The target was an Lrp/AsnC family transcriptional regulator from Tateyamaria.

Target sequence: MLNDTDRRILRQWQAAPDLSPAELAERARVSIGQLARRQARLREAGVVRGVRAVIDWAALGYVVEVSLRVTLDKTQGSAFDQFIDAARAVPEVIEIQTFLGRVDVRLSVIARDMAHYQHLYRSKILTLPHIADIEALMHVARIKSDEALPL

Starting minibinder sequence: SSFPEETYEDARAIYEEGLRAGNEKIIRKFEEFERKYREFRRTGDFQLFIRVFLLSFQLLFLRKQQ

The predicted pose of the binder on its target:
Amino acid sequence: MLNDTDRRILRQWQAAPDLSPAELAERARVSIGQLARRQARLREAGVVRGVRAVIDWAALGYVVEVSLRVTLDKTQGSAFDQFIDAARAVPEVIEIQTFLGRVDVRLSVIARDMAHYQHLYRSKILTLPHIADIEALMHVARIKSDEALPL
Amino acid sequence: SSFPEETYEDARAIYEEGLRAGNEKIIRKFEEFERKYREFRRTGDFQLFIRVFLLSFQLLFLRKQQ
């Protein structure tokens, strides 16, 4: 899949994304020129999907996070797509996952406080189409997330 | 944070509607809510507060279903 040199670059880059090209090249044991060419190839190949700031939504005042486990009434063949399209339009839904099992879809919802979440639930969540069952789990903590991939 | 009285009043209104409709799912869910609410009032336990609040959302869903 990836050769050893690519893995060294990705390992160092993931661990310290703010390194200068010179520092990253040194740690990955490649020349600066080789680093630049390999990073470009990795981006073009889609191995590196992008670089972005990771923002803590709690620092923006979103102190409530709820995981919604949804089972859909799939009587209509379009039910799944209609639910997903509607859920994608809700800004406070920050993650949508689908499953093969009893639970069909999981939504991660953020809110500024419990009153805001109650409003979201009534006005934007319960109005989503084709819900057969829905269960909420309140997030207490994220123990491991966005941490290094095994390279 | 403390349990708002509005949430309890909303849950009781849903329960009364469920009683009139003979909705067993709502009746059973409110009984669970009421037991947890009483335990929360006795202990002040924040975990129970969260569970009571989540149960109130299940009541909202069940009302929508009926």

All structures and effects on binding described here were inferred by computation, not observed in experiments.

The first variant changed the binder's Arg12 to Lys, a replacement predicted to be harmless but no real help. Neither side chain kept a lasting contact with the target from this spot on helix 1. Elsewhere, the binder's Phe3 and Leu54 picked up target Met114 and Ala136, respectively, while its Arg63 came near the similarly charged target Arg122. The starting design remained the baseline, the design to build on and compare against.

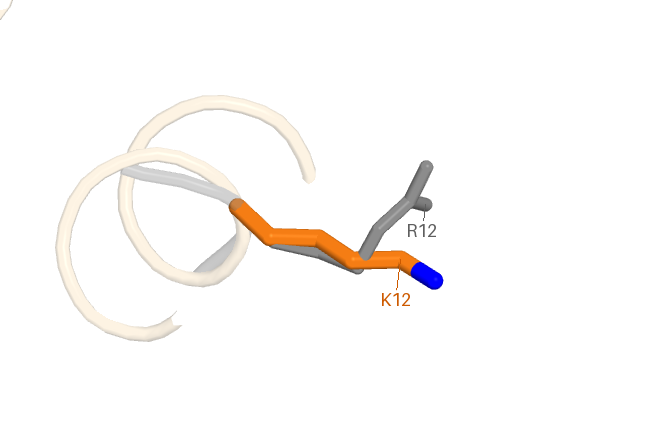
Arg12 to Lys, with the old side chain gray and the new one orange; target residues, blue in close-ups, are too distant to appear here. These views use one predicted model apiece and draw its polar contacts as dashes; the text follows the consensus of the predictions, so the two can differ.

Changing Phe61 to Met and Lys64 to Leu was expected to reduce affinity. On the binder's helix 3, the Phe61 ring had rested against target Leu126, Ile131, Asp133 and Ile134, and Lys64 had leaned on the same leucine. The variant could not be placed reliably on the target, so the loss of that packing was only a possible explanation. Neither replacement was kept.

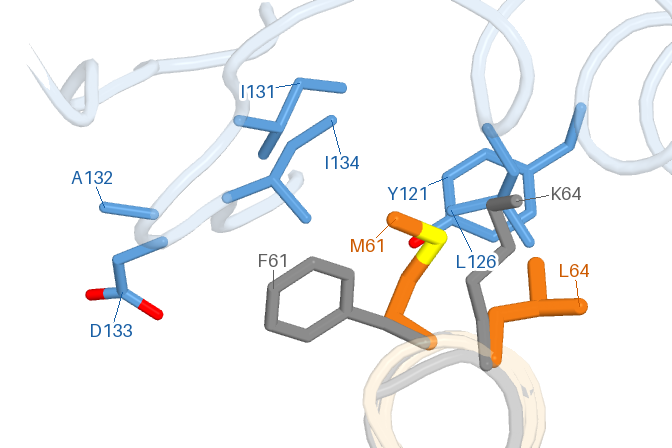
Phe61 to Met and Lys64 to Leu, overlaid on the earlier pose beside target Leu126, Ile131, Asp133 and Ile134.

With Phe61 to Ile and Lys64 to Val, the binder was also predicted to bind worse, and the baseline stood. Both new side chains branch close to the backbone, which tends to suit a helix poorly and may have limited their reach toward target Leu126. The binding geometry was too uncertain to confirm this.

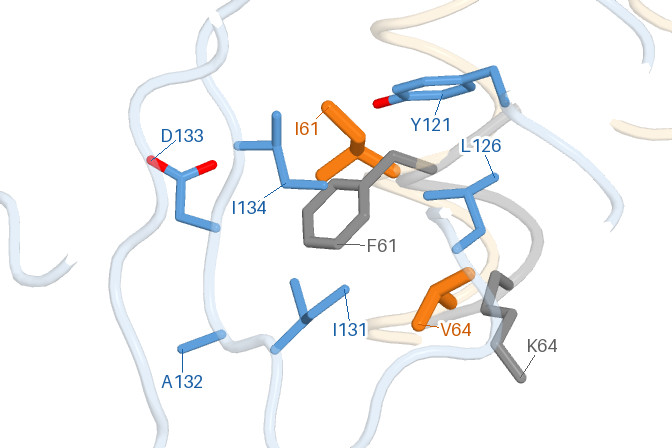
Phe61 to Ile and Lys64 to Val, with target Leu126, Ile131, Asp133 and Ile134.

The next variant combined Asp10 to Tyr with Phe61 to Trp, and the pair was predicted to be harmful. The binder's Asp10 had formed a salt bridge with target Arg122, which a neutral tyrosine cannot do, and tryptophan may have crowded the patch around target Ile134. No dependable arrangement emerged, either replacement could have been responsible, and both were dropped.

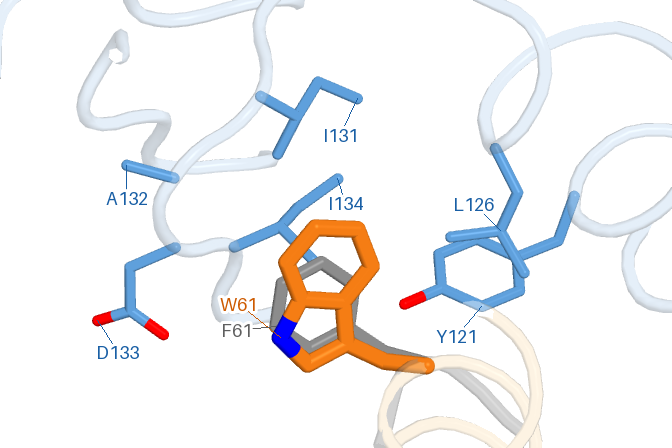
Phe61 to Trp, with target Tyr121, Leu126, Ile131 and Ile134.

Leu60 to Met together with Phe61 to Leu was expected to enhance affinity. The binder's Met60 lay against target Tyr121 and Arg122, as leucine had, while Leu61 retained target Leu126, Asp133 and Ile134 but gave up Ile131. Farther along, binder Phe3 gained target Met114 and Ala115, and binder Phe53 gained target Gln118. A flexible methionine and a smaller hydrophobic neighbour may have let the whole binder settle more snugly, though their contributions could not be separated. This variant became the baseline.

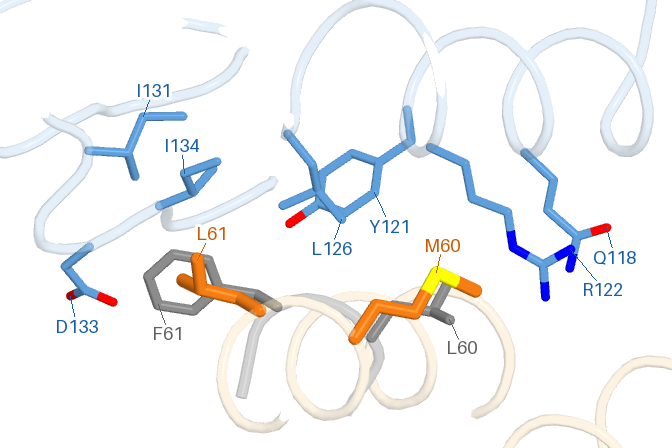
Leu60 to Met and Phe61 to Leu, with target Tyr121, Arg122, Leu126, Asp133 and Ile134.

A variant carrying Phe53 to Arg and Met60 to Gln was predicted to bind far worse. The binder's Phe53 had nestled among target Met114, Tyr117 and Gln118, and its Met60 had covered target Tyr121 and Arg122. Putting charged and polar groups on this hydrophobic face of helix 3 probably spoiled its fit to the target helix, although the new contacts could not be established. The baseline was unchanged.

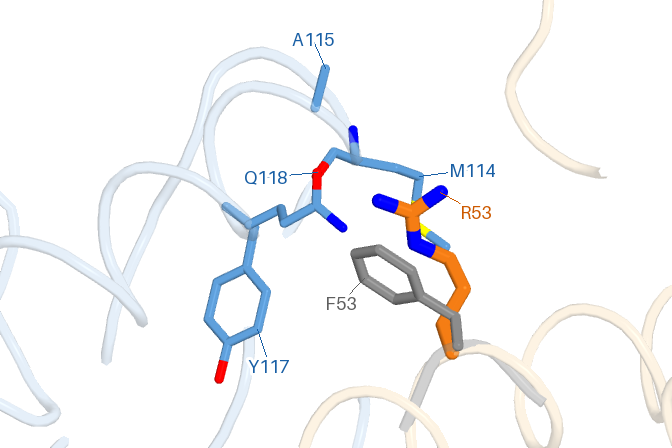
Phe53 to Arg, superimposed on the earlier pose with target Met114, Ala115, Tyr117 and Gln118.

Ile50 to Val with Leu54 to Phe was expected to leave affinity about the same. Both helix 3 positions still touched target Met138, and the new ring also reached target Val66, Ala136 and Leu137. This region evidently had room for a larger hydrophobic group, at least alongside the smaller valine, but broader contact brought no clear predicted benefit. The pair was not carried forward.

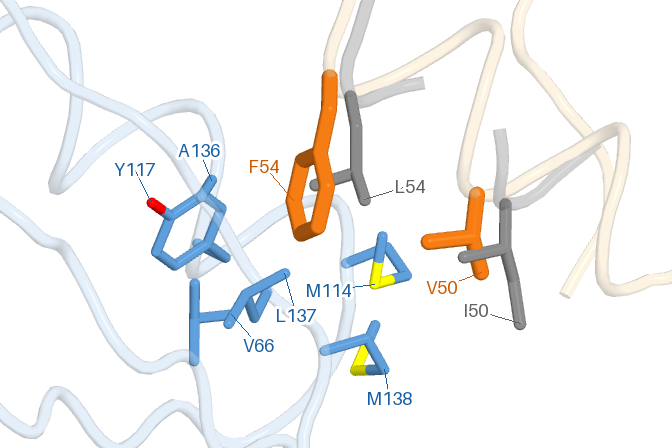
Ile50 to Val and Leu54 to Phe, with target Val66, Ala136, Leu137 and Met138.

Leu61 to Tyr, made alone, was predicted to be very harmful. The binder's leucine had fitted against target Leu126, Asp133 and Ile134. Tyrosine brought a larger, rigid ring and a hydroxyl that is costly to bury without a partner. Either feature might have clashed with this patch, but there was no trustworthy model of the complex to tell. Leucine stayed.

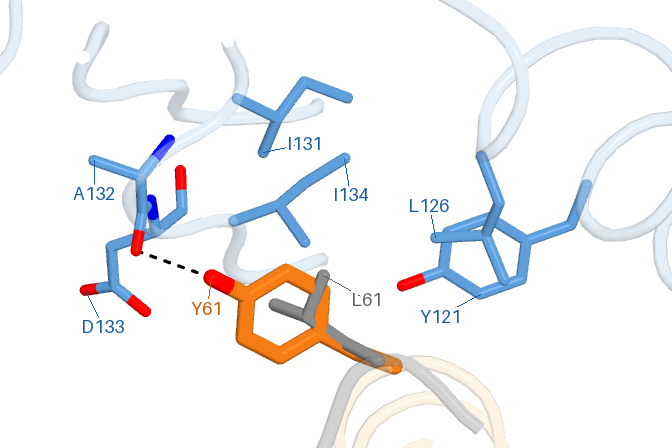
Leu61 to Tyr, with target Leu126, Ile131, Asp133 and Ile134.

Changing Asp10 to Arg was expected to reduce affinity sharply. The binder's aspartate had paired with target Arg122, so the replacement set a positive charge where a negative one had been attracted. Repulsion, perhaps with the added bulk, was a plausible cause, though the variant's placement was unresolved. It was discarded.

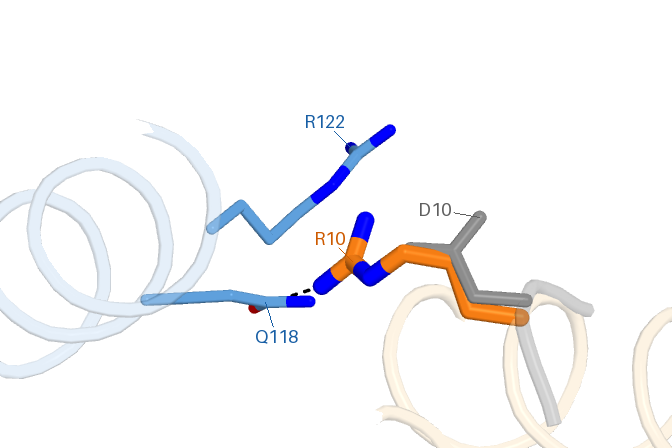
Asp10 to Arg, with target Gln118 and Arg122.

Next came Phe3 to Trp with Phe49 to His, a variant predicted to bind much worse. The binder's Phe3, on helix 1, and Phe49, on helix 3, had both pressed on target Met114, with Phe3 also reaching target Ala115. Aromatic rings pack well against methionine, and a bulkier tryptophan or a more polar histidine may have upset that arrangement. No reliable complex showed which, and both phenylalanines were retained.

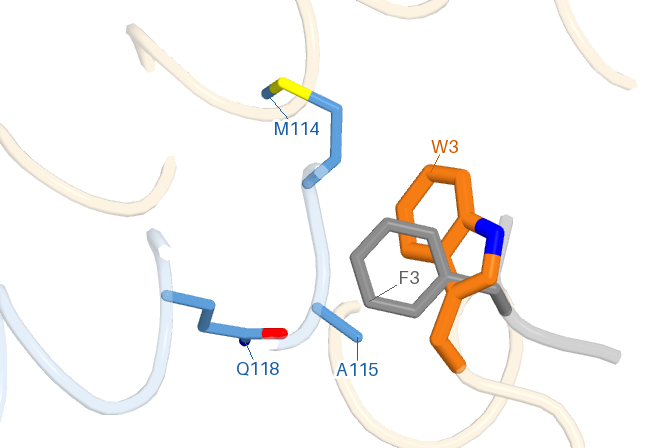
Phe3 to Trp, with target Met114, Ala115 and Gln118.

Ile50 to Lys was predicted to be harmless, without a clear gain. Like isoleucine, the binder's lysine lay against target Met138, presumably using its hydrocarbon stem while its charged tip stayed in water. Together with the earlier valine, this suggested a tolerant position at the rim of the interface. The baseline kept isoleucine.

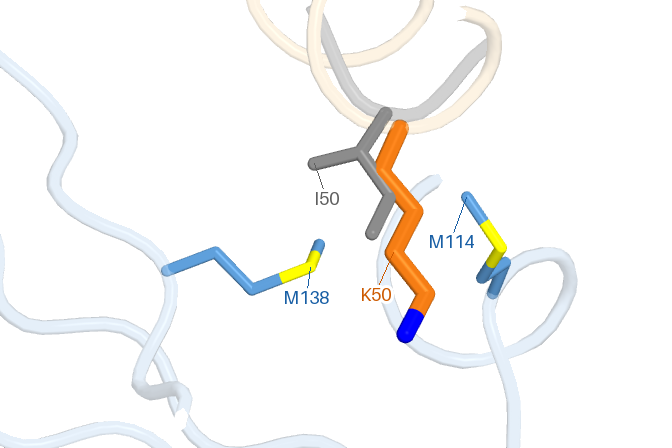
Ile50 to Lys, with target Met114 and Met138.

Pairing Leu54 to Val with Leu61 to Phe was expected to reduce affinity greatly. The binder's Leu54 had touched target Met138, which a shorter valine might have struggled to reach, and position 61 regained its original ring in place of the leucine beside target Leu126 and Ile134. With no credible bound structure, the size of the setback went unexplained, and both leucines remained.

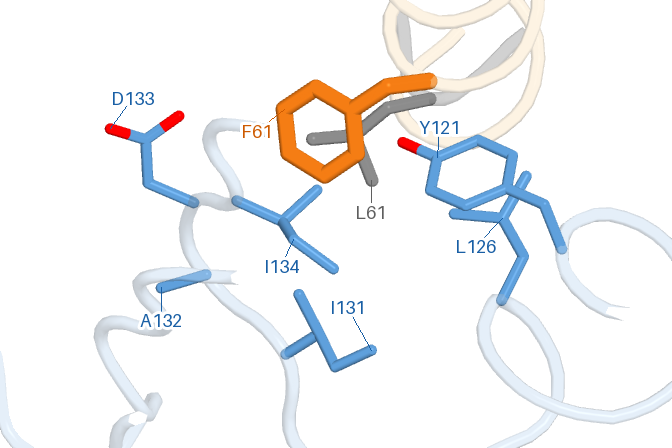
Leu61 to Phe, with target Leu126, Ile131, Asp133 and Ile134.

The single replacement Gln58 to Lys was predicted to be helpful. Glutamine at this helix 3 position had made no persistent contact, whereas lysine formed salt bridges with target Asp133 and Glu135 and a hydrogen bond to the backbone of target Ile134. A long, positive side chain apparently suited this acidic strand well enough to outweigh the loss of contact between binder Phe53 and target Gln118. Lys58 joined the baseline.

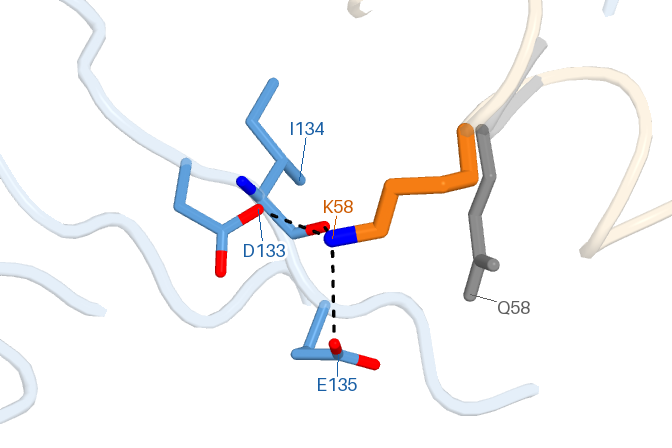
Gln58 to Lys, with target Asp133, Ile134 and Glu135.

Leu54 to Tyr and Leu61 to Met gave a variant predicted to bind far worse. In the baseline, binder Leu54 lay on target Ala136 and Met138, and binder Leu61 on target Leu126, Ile131, Asp133 and Ile134. A buried hydroxyl at the first site or a floppier chain at the second might have been costly, but the variant's contacts were too uncertain to say. Neither was adopted.

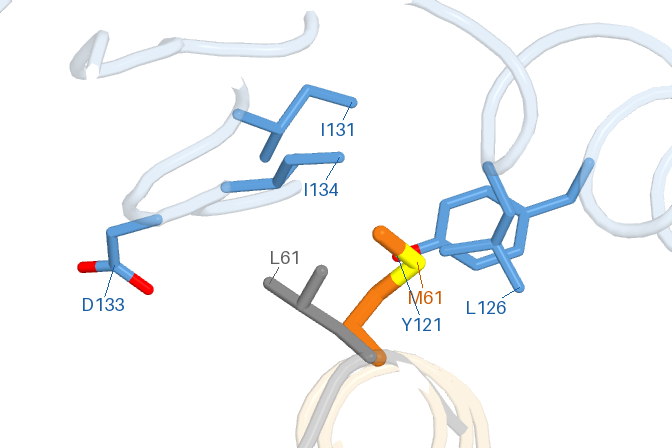
Leu61 to Met, overlaid on the earlier pose with target Leu126, Ile131, Asp133 and Ile134.

Phe57 to Leu was expected to enhance affinity. From the middle of helix 3, leucine preserved the packing against target Tyr117 and Tyr121 and the backbone hydrogen bond to Tyr121. It no longer reached target Gln118, which binder Phe53 now touched again. Meanwhile, binder Asp10 lost its salt bridge to target Arg122, and binder Leu61 slipped away from target Ile131. The contacts alone did not account for the improvement, though the smaller side chain may have sat more comfortably against the tyrosines. This became the baseline.

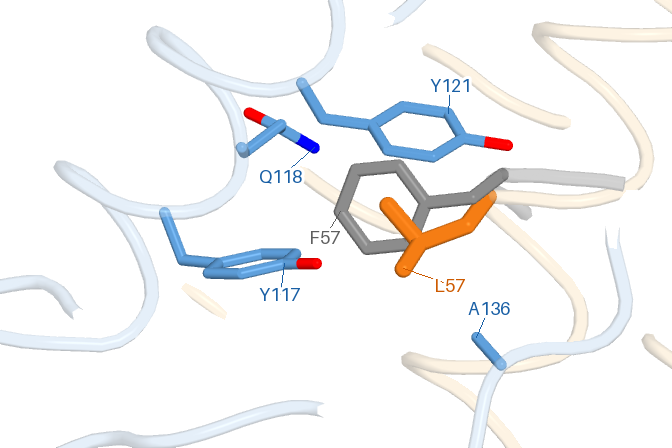
Phe57 to Leu, with target Tyr117, Gln118, Tyr121 and Ala136.

With Asp10 to Glu and Glu34 to Asp, the binder was predicted to bind better. Its Asp10 had been only grazing target Gln118, and glutamate, one carbon longer, restored the salt bridge to target Arg122. Target Gln118 also gained packing from binder Phe3 and a hydrogen bond from binder Thr7. Binder Phe53 reached target Val66, while binder Gln65 lost a hydrogen bond to the backbone of target Ile131. Position 34, on helix 2, had no regular contact before or after, which made Glu10 the likelier contributor, but it was not tested alone. Both replacements entered the baseline.

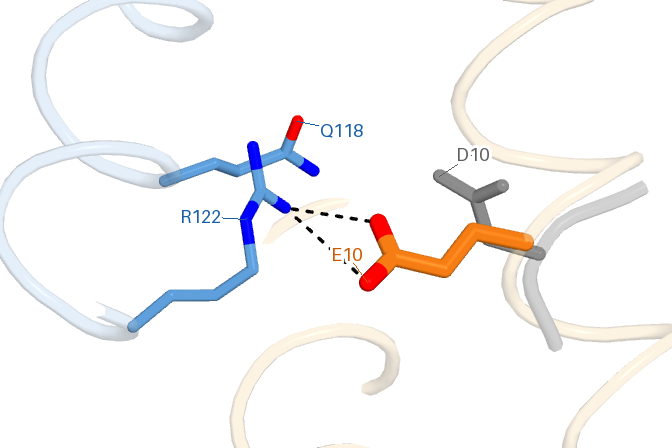
Asp10 to Glu, with target Gln118 and Arg122.

Arg28 to Ala with Gln65 to Leu was expected to make little difference to affinity. The binder's position 28, on helix 2, held no stable contact either way. Its Gln65 had donated a hydrogen bond to the backbone of target Ala132, whereas leucine merely brushed target Ile131 and Ala132, and binder Arg63 again approached the positive target Arg122. The hydrogen bond so near the chain's end therefore seemed dispensable. The baseline stayed as it was.

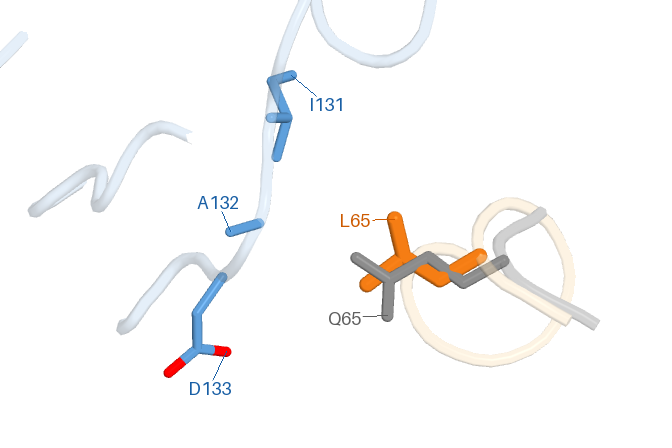
Gln65 to Leu, with target Ile131, Ala132 and Asp133.

The best design overall thus carried Asp10 to Glu, Glu34 to Asp, Phe57 to Leu, Gln58 to Lys, Leu60 to Met and Phe61 to Leu. It was predicted to bind far better than the starting design, and its interface was modelled with confidence.

Final sequence: SSFPEETYEEARAIYEEGLRAGNEKIIRKFEEFDRKYREFRRTGDFQLFIRVFLLSLKLMLLRKQQ

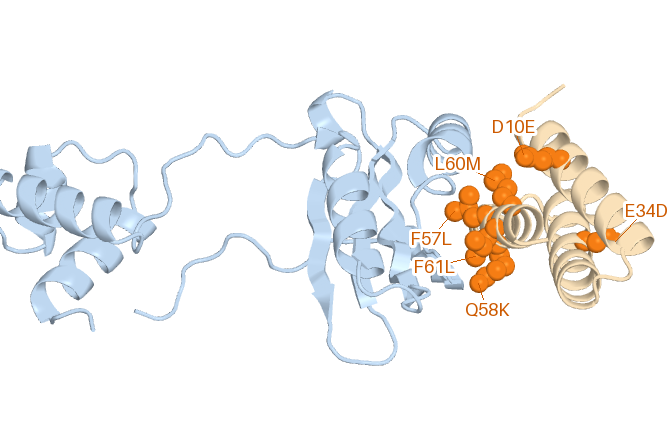
The whole final complex, with the target pale blue, the binder pale orange and the side chains that differ from the start as orange spheres.

Taken together, the predictions favored a hydrophobic face on the binder's helix 3, aromatic at one end and aliphatic at the other. Binder Phe46, Phe49 and Phe53, joined by Phe3 from helix 1, gathered around target Met114. Binder Leu54 covered target Ala136 and Met138, binder Leu57 and Met60 met target Tyr121, and binder Leu61 lay against target Leu126 and Ile134. Leucine was preferred to phenylalanine at position 57, while position 50 accepted varied side chains.

Around that face, the predictions favored complementary charges with enough reach: binder Lys58 toward target Asp133 and the neighbouring backbone, and binder Glu10 toward target Arg122. The binder's small polar Thr7 and Ser56 supplied hydrogen bonds to target Gln118.

The clearest things to avoid in the binder were arginine at position 10 and tyrosine at position 61. Paired replacements also argued, less directly, against other rings, methionine or isoleucine at 61, polar side chains at 49, 53 and 60, tryptophan at 3, and valine or tyrosine at 54. Against this target, the predictions favored well-fitted hydrophobic side chains bordered by opposite charges over added bulk.